# Reading a Binder Interface on a Polyketide Cyclase

## The target and its site

Our target is a polyketide cyclase/dehydrase from an unclassified *Pseudonocardia*, and the sequence shown may be one domain of it. Enzymes of this family help fold and close polyketide chains into rings.

Target: MTELYASAMLDHDVDRVWAVVRDFHGLALWQPAVAASAMGAPAAGRAVRVLTMADGATVVESLAALDDSDRSLVYEIVTSPYPVQHYRGRLELRPVTSIGATFIGWSIVVNAHPDDATDLIESLRQGILHRGLRGLAAHLDASTGSSDLSSKKTS

The site has two parts. One is a strand running from E3 to L10, with R94, V96 and F103 on neighboring strands. The other is a helix that presents R125, H130, L133, R134 and A137. So the binder meets a mixed surface: greasy patches, several positive charges, and one acidic residue, E3.

The binder is a 64-residue miniprotein. Its strand 1 runs beside the target strand, and its helix 1 covers M9 and F103.

Starting binder: MLRIADFDEERRELFVTLYPDEGESPDDVDLAEVREHLRLAARHIPGDYRYVVRSEGKVIGRLR

Co-folded model of the target and the binder:
């Protein structure tokens, strides 16, 4: 069992960020690794999304938990062509009220065969966590409306 | 400039990867903001980690 964890500081109010992140069926709007998301039939009372990945793969995931008080979301892979035996992802937001920003943490707990683990772990770190956090930041910046072609300036 | 922190348990390193916007240089990074981000990220990952800054897949600095 391996844990991946990535985090970012987003220059947006926590409720704004949570509105995007909590929308289970809206993943394709901000995660570039996902080309499309379709609503699947619920399973065991959990929402299901059928993802068409940017590489053409089909991944089915279920919503394991959504907690608006904690601003956390937990999802699991139901079926996948990738070499994983168990995959559980968690996104969690924390307000950084002193600067009006949001800290987002994204963890993935995964079972991978030891022979495949290094390549799989790096592909998840870069292709899902980093790519996803970059996509989320870009999505939020674009929806803010800006008169400047640069999406964000350094402080 | 977006900053993403993650960790490498085998190397005992907490990485911050820089993603400059169009026209930015990694050298423009605000190190005070990097240190604050790493302080928050370190609360999730217990242990004694070295702090490493990366850009374009390369280590470009170390903070501790």
């Amino acid at each position: 069992m391996t844990e991946l964890y990535a985090s970012a500081m987003l220059d947006h109010d926590v409720d704004r960020v949570w509105a995007v992140v909590r929308d289970f069926h809206g993943l394709a709007l901000w995660q570039p690794a996902v080309a499309a998301s379709a609503m699947g039939a619920p399973a065991a009372g959990r929402a299901v999304r059928v993802l068409t990945m940017a590489d053409g793969a089909t991944v089915v995931e279920s919503l394991a938990a959504l907690d608006d008080s904690d601003r956390s979301l937990v999802y699991e892979i139901v079926t996948s062509p990738y070499p994983v035996q168990h995959y559980r992802g968690r996104l969690e937001l924390r307000p950084v009220t002193s600067i009006g920003a949001t800290f987002i943490g994204w963890s993935i707990v995964v079972n991978a065969h030891p022979d495949d683990a290094t390549d799989l772990i790096e592909s998840l770190r870069q292709g899902i966590l980093h790519r996803g956090l970059r996509g989320l930041a870009a999505h939020l910046d674009a929806s803010t409306g800006s008169s400047d072609l640069s999406s964000k300036k350094t402080s | 400039m977006l900053r993403i922190a993650d960790f490498d348990e085998e190397r005992r390193e907490l990485f911050v990867t820089l993603y400059p916007d169009e026209g930015e240089s990694p050298d423009d990074v605000d190190l005070a903001e990097v240190r604050e981000h790493l302080r928050l990220a370190a609360r999730h990952i217990p242990g004694d980690y070295r702090y490493v800054v990366r850009s374009e897949g390369k280590v470009i600095g170390r903070l501790r």

Every structure and every ranking here comes out of a prediction; nobody has measured binding. Each mutant is compared with the parent sequence, meaning the best design so far.

## Strand 1 and the helix beside it

The first mutant carries D6R and D28I, and it ranks far lower than the parent sequence, which stays. In the parent, D6 on strand 1 forms a salt bridge with target R125 and a hydrogen bond to H130. The mutant has no reliable predicted placement, so its new contacts can't be read. Charge is a plausible reason: R6 would bring a positive group toward the positive R125. D28, in a loop, has no steady target contact.

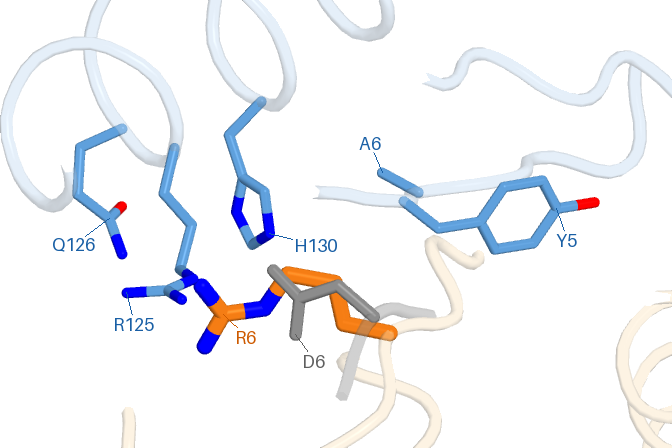
Close-up of D6R, with the old side chain in gray, the new one in orange, and target residues including R125 and H130 in blue. These views use one predicted model apiece and draw its polar contacts as dashes; the text counts only contacts that most of the models share.

Next come I4Y and A41R. This mutant is far inferior by the score, and the parent sequence is kept. I4, on strand 1, rests against target H130 and L133; A41, on helix 1, lightly touches Y5, S7 and F103. Again the prediction gives no dependable pose. Both substitutions add bulk at the interface, which may be the trouble, but we can't say which matters more.

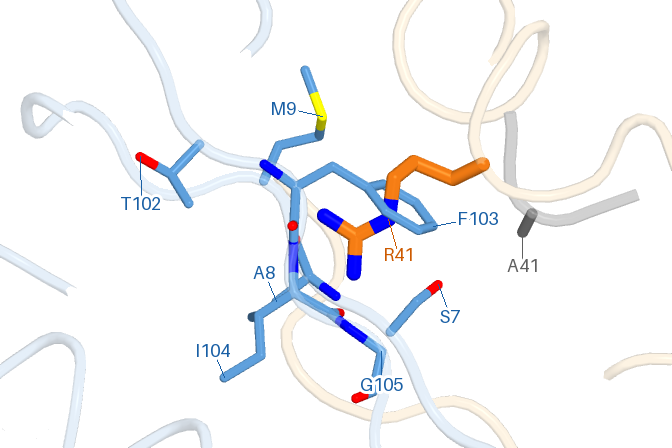
Close-up of A41R laid onto the earlier design's pose, near target residues M9 and F103.

The third mutant pairs D6Q with H37V, and its predicted affinity is far lower. The parent sequence holds. Q6 is polar but uncharged, so it can't keep the salt bridge to R125. H37, on helix 1, hydrogen-bonds to target S7, including its backbone, and valine's side chain can't do that. Either loss could contribute; the mutant's own pose is too uncertain to tell.

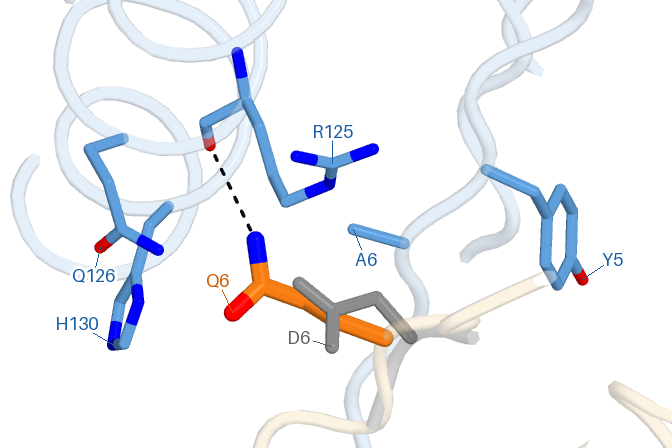
Close-up of D6Q, with target residues including R125 and H130.

Now D6W with D30P. By the score this one is far inferior too, and we go back to the parent sequence. Tryptophan offers a large aromatic surface but no negative charge for R125, which probably counts against it. D30 sits in a loop without steady target contact, though a proline there could still matter to the binder itself. No trustworthy pose separates the two.

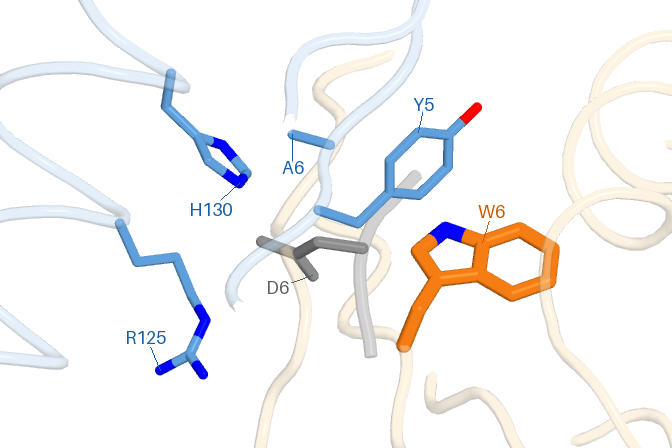
Close-up of D6W laid onto the earlier design's pose, with target residues R125 and H130.

## The loop, then back across the interface

We move to the loop with E24Y and D28Y. The mutant ranks lower, and the parent sequence remains. Neither position has a steady target contact before or after. What changes is elsewhere: D6 no longer packs against target R125, and F7 loses L4. The contacts don't show how the loop substitutions would cause that.

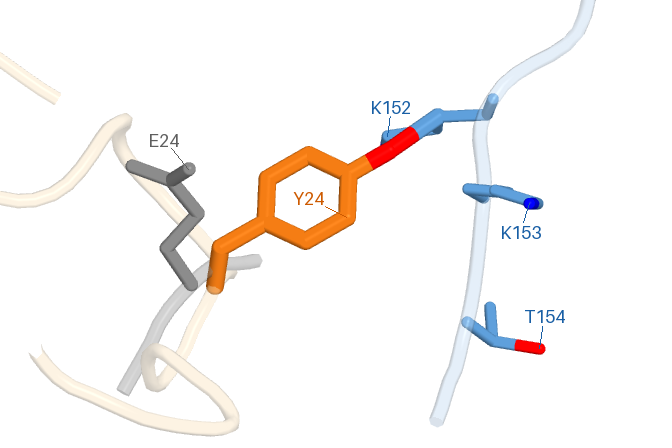
Close-up of E24Y, with target residues K152, K153 and T154.

I4V and Y19E come next, and predicted affinity is far lower, so neither is carried forward. I4 covers target H130 and L133, and valine is a little smaller. Y19, on strand 2, hydrogen-bonds to H130 and packs against R134. Glutamate's charge could in principle suit R134, but it gives up the aromatic surface. With no confident placement, the blame can't be divided.

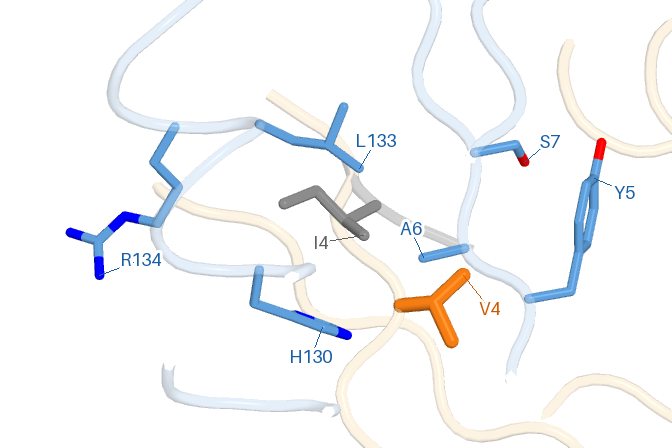
Close-up of I4V laid onto the earlier design's pose, with target residues H130, L133 and R134.

On the helix we try H37R together with A41G. The mutant is far inferior by the score, and the parent sequence stands. In the parent, H37 sits among S7, A8, M9 and F103 on the target; the mutant's placement is too uncertain to read. Arginine can still hydrogen-bond, but it is longer and fully charged, perhaps a poor match for the greasy M9 and F103. A41G removes a small side chain, and its share is unknown.

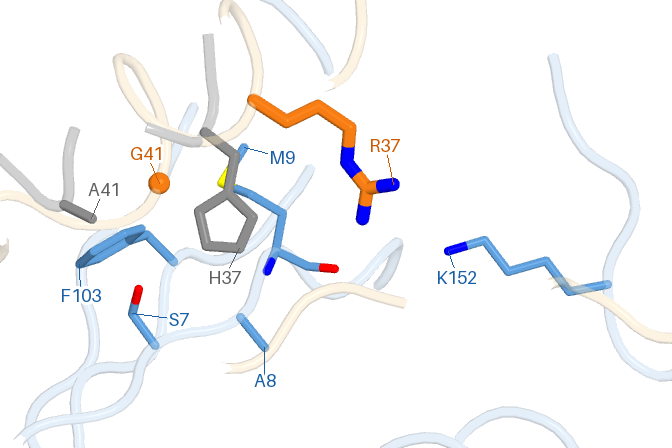
Close-up of H37R and A41G laid onto the earlier design's pose, with target residues S7, M9 and F103.

F7M with H44L ranks lower, though not by the widest margin, and the parent sequence is retained. M7, on strand 1, keeps Y5 but loses L4. On helix 1, H44 had hydrogen-bonded to target E3 and packed against Y5; L44 turns to F103 instead. Leucine has no polar group to offer the acidic E3, a likely cost.

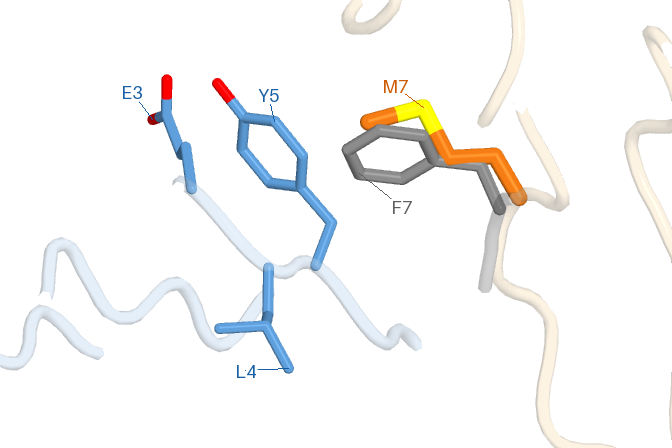
Close-up of F7M, with target residues E3, L4 and Y5.

H44L returns, now with A5K, and this mutant ranks far lower. The parent sequence survives. A5 pairs backbone to backbone with target S7, a bond that doesn't depend on the side chain. Even so, the prediction finds no convincing pose. L44 again lacks a polar partner for E3, which may be part of the cost, but what A5K adds can't be read.

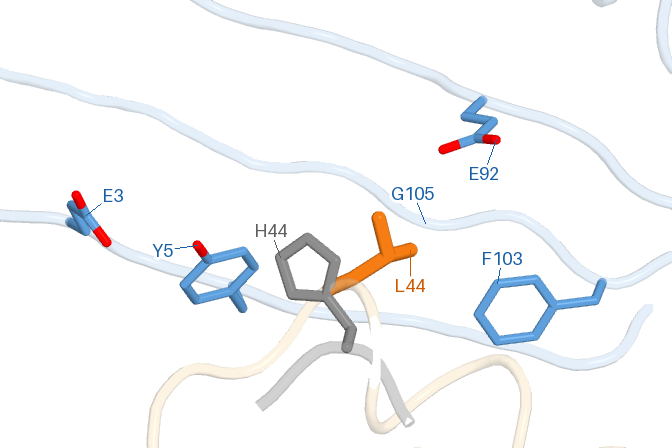
Close-up of H44L, with target residues including E3, Y5 and F103.

## The end of the helix and the start of the strand

Here the substitutions are E22P and I45F, and the mutant is superior by the score. It becomes the new parent sequence. I45 follows helix 1 and packs against target Y5; F45 does the same, with an aromatic ring that should suit tyrosine. P22, in the loop, has no steady contact, like E22 before it. F7 loses L4, so not every contact improves, and the gain can't be assigned to one substitution.

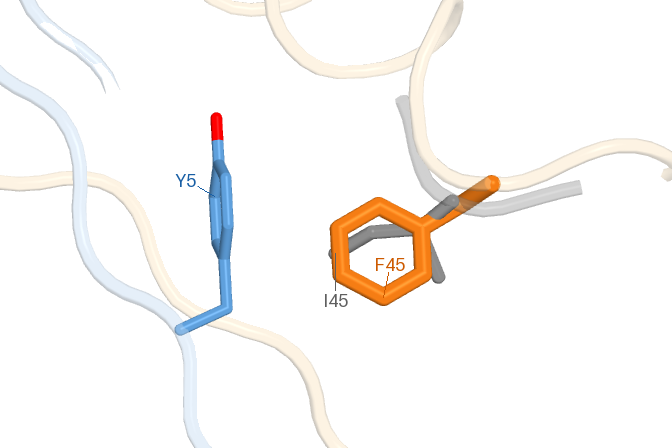
Close-up of I45F, with target residue Y5.

L2N and A41P, made on that parent, rank lower, and we keep the parent. L2, on strand 1, packs against target R134 and A137, while N2 merely grazes them. Polar asparagine offers less greasy surface, which fits the weaker contact. P41 trades Y5 for F103, and D6 gains A6, yet the prediction doesn't reward the exchange.

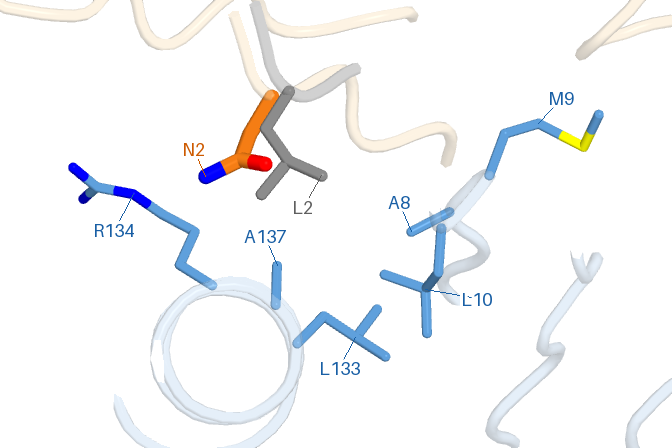
Close-up of L2N, with target residues including L133, R134 and A137.

R3M and H37T give a mutant with lower predicted affinity, so the parent sequence carries on. M3 touches S7, A8 and M9 as lightly as R3 did. T37 loses the hydrogen bonds to S7 and retains light contact with M9 and F103; threonine is polar but probably too small to replace histidine. D6 also loses its salt bridge with R125, while gaining contact with A6.

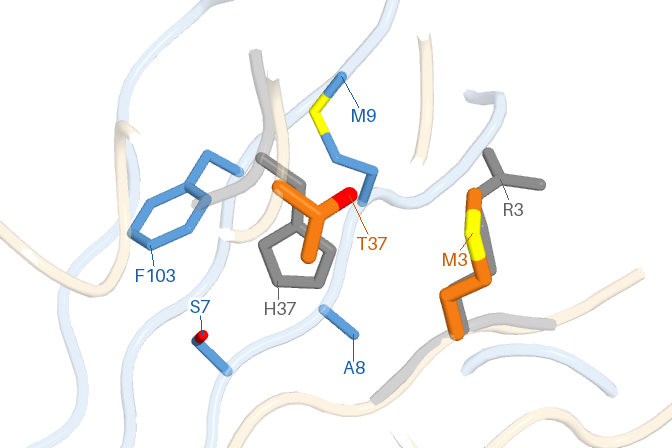
Close-up of H37T and R3M, with target residues S7, A8, M9 and F103.

## Helix 1, from its target face to its far side

With F7N and E36L, the mutant ranks higher, and both substitutions join the parent sequence. E36 had only a slight contact with target M9; L36 packs against V96, and greasy against greasy is a sensible match. N7 keeps just a light touch on Y5. E33, also on helix 1, now reaches I99. The helix contacts look like the likelier source of the gain, but the pair was never split.

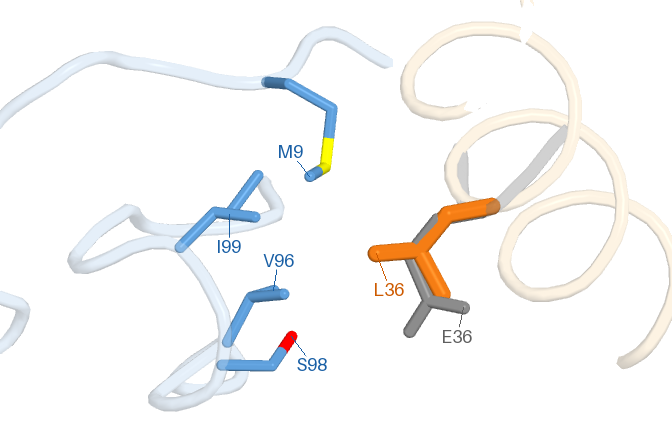
Close-up of E36L, with target residues M9, V96, S98 and I99.

R3L and H44R leave the mutant level with its parent by the score, so the parent sequence is unchanged. R44 swaps the hydrogen bond to target E3 for a salt bridge and still packs against Y5. Opposite charges explain that contact well. L3 touches its neighbors as lightly as R3, and E33 loses I99.

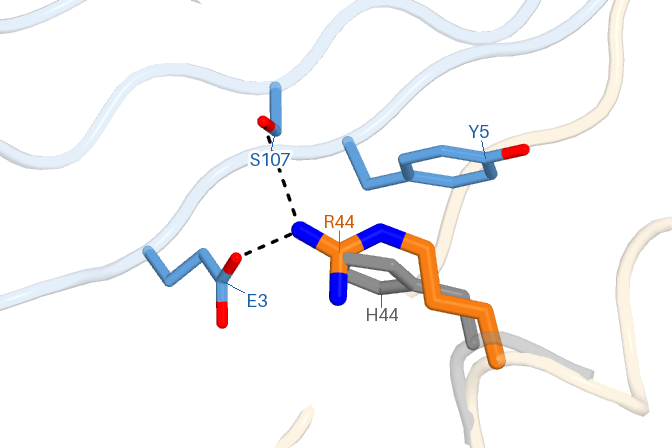
Close-up of H44R, with target residues E3, Y5 and S107.

The next mutant has A5L and E33L. It is superior by the score, and it replaces the parent sequence. L5 keeps the backbone pairing with target S7 and adds packing against Y5. L33 leaves I99 for M9. Nearby, L40 gains V96 and a hydrogen bond from its backbone to R94. More greasy contact is a reasonable explanation, shared between two substitutions.

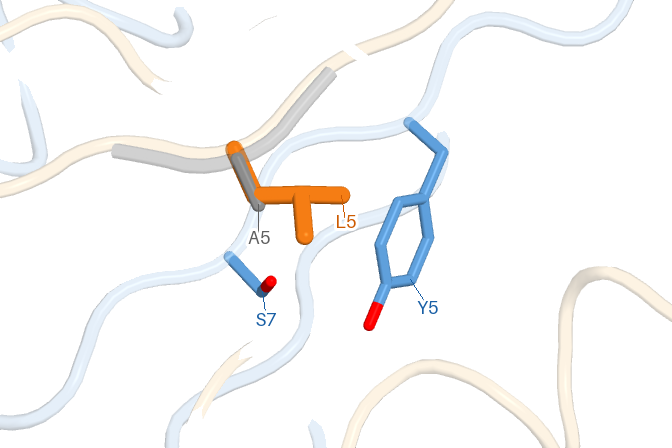
Close-up of A5L, with target residues Y5 and S7.

L38F, on helix 1, and V52L, on strand 3, make a mutant that ranks higher, and both are kept. Neither position has a steady target contact before or after. I4 gains R134, while L33 loses M9 and A41 loses F103. The contacts don't explain this result; an effect within the binder is possible, but target contacts alone can't show it.

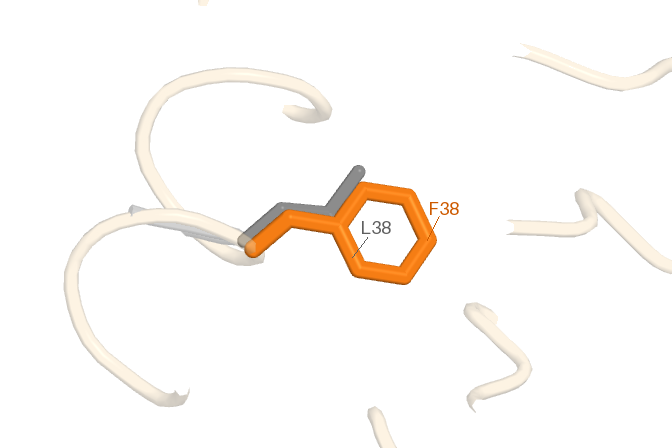
Close-up of L38F, where no target residue is close enough to be drawn.

That mutant is the best of the series, and it ranks far higher than the starting design, with a confident predicted interface.

Best binder: MLRILDNDEERRELFVTLYPDPGESPDDVDLALVRLHFRLAARHFPGDYRYLVRSEGKVIGRLR

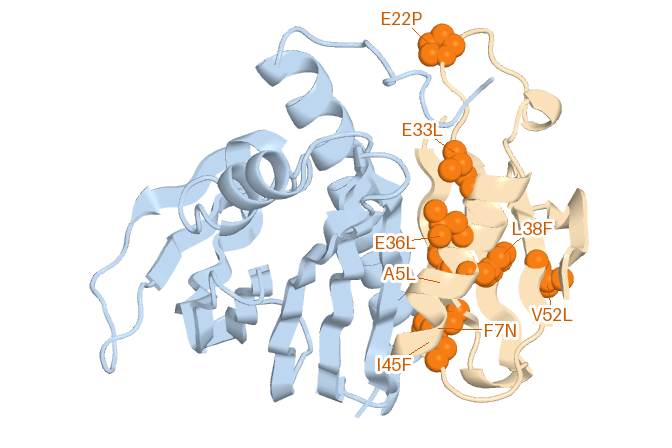
The whole complex, with the target in pale blue, the binder in pale orange, and side chains that differ from the start as orange spheres.

## What this target wants from a binder

The predictions favor a greasy strand 1 with one acidic position. L2 and I4 cover the target helix at H130, L133, R134 and A137, and the substitutions tried there all came in lower-ranked mutants. At position 5, leucine appears in a higher-ranked mutant and lysine in a far lower one, each with a partner. D6 is best left acidic: R, Q and W all accompany large predicted losses. In the best design it hydrogen-bonds to H130, without the original salt bridge to R125.

On helix 1, H37 looks hard to replace. It combines hydrogen bonds to S7 with packing against M9 and F103, and V, R and T all rank lower, always alongside another substitution. Position 44 wants a group that can engage E3: histidine and arginine rank about level, while leucine appears only in lower-ranked mutants. Greasy side chains at 36 and 40 suit M9 and V96, and an aromatic at 45 suits Y5.

Be wary of added positive charge near R125, and of changing the small A41, where R, G and P all sit in lower-ranked mutants. Because every mutant carries two substitutions, these are predicted preferences, and single substitutions would be the natural way to test them.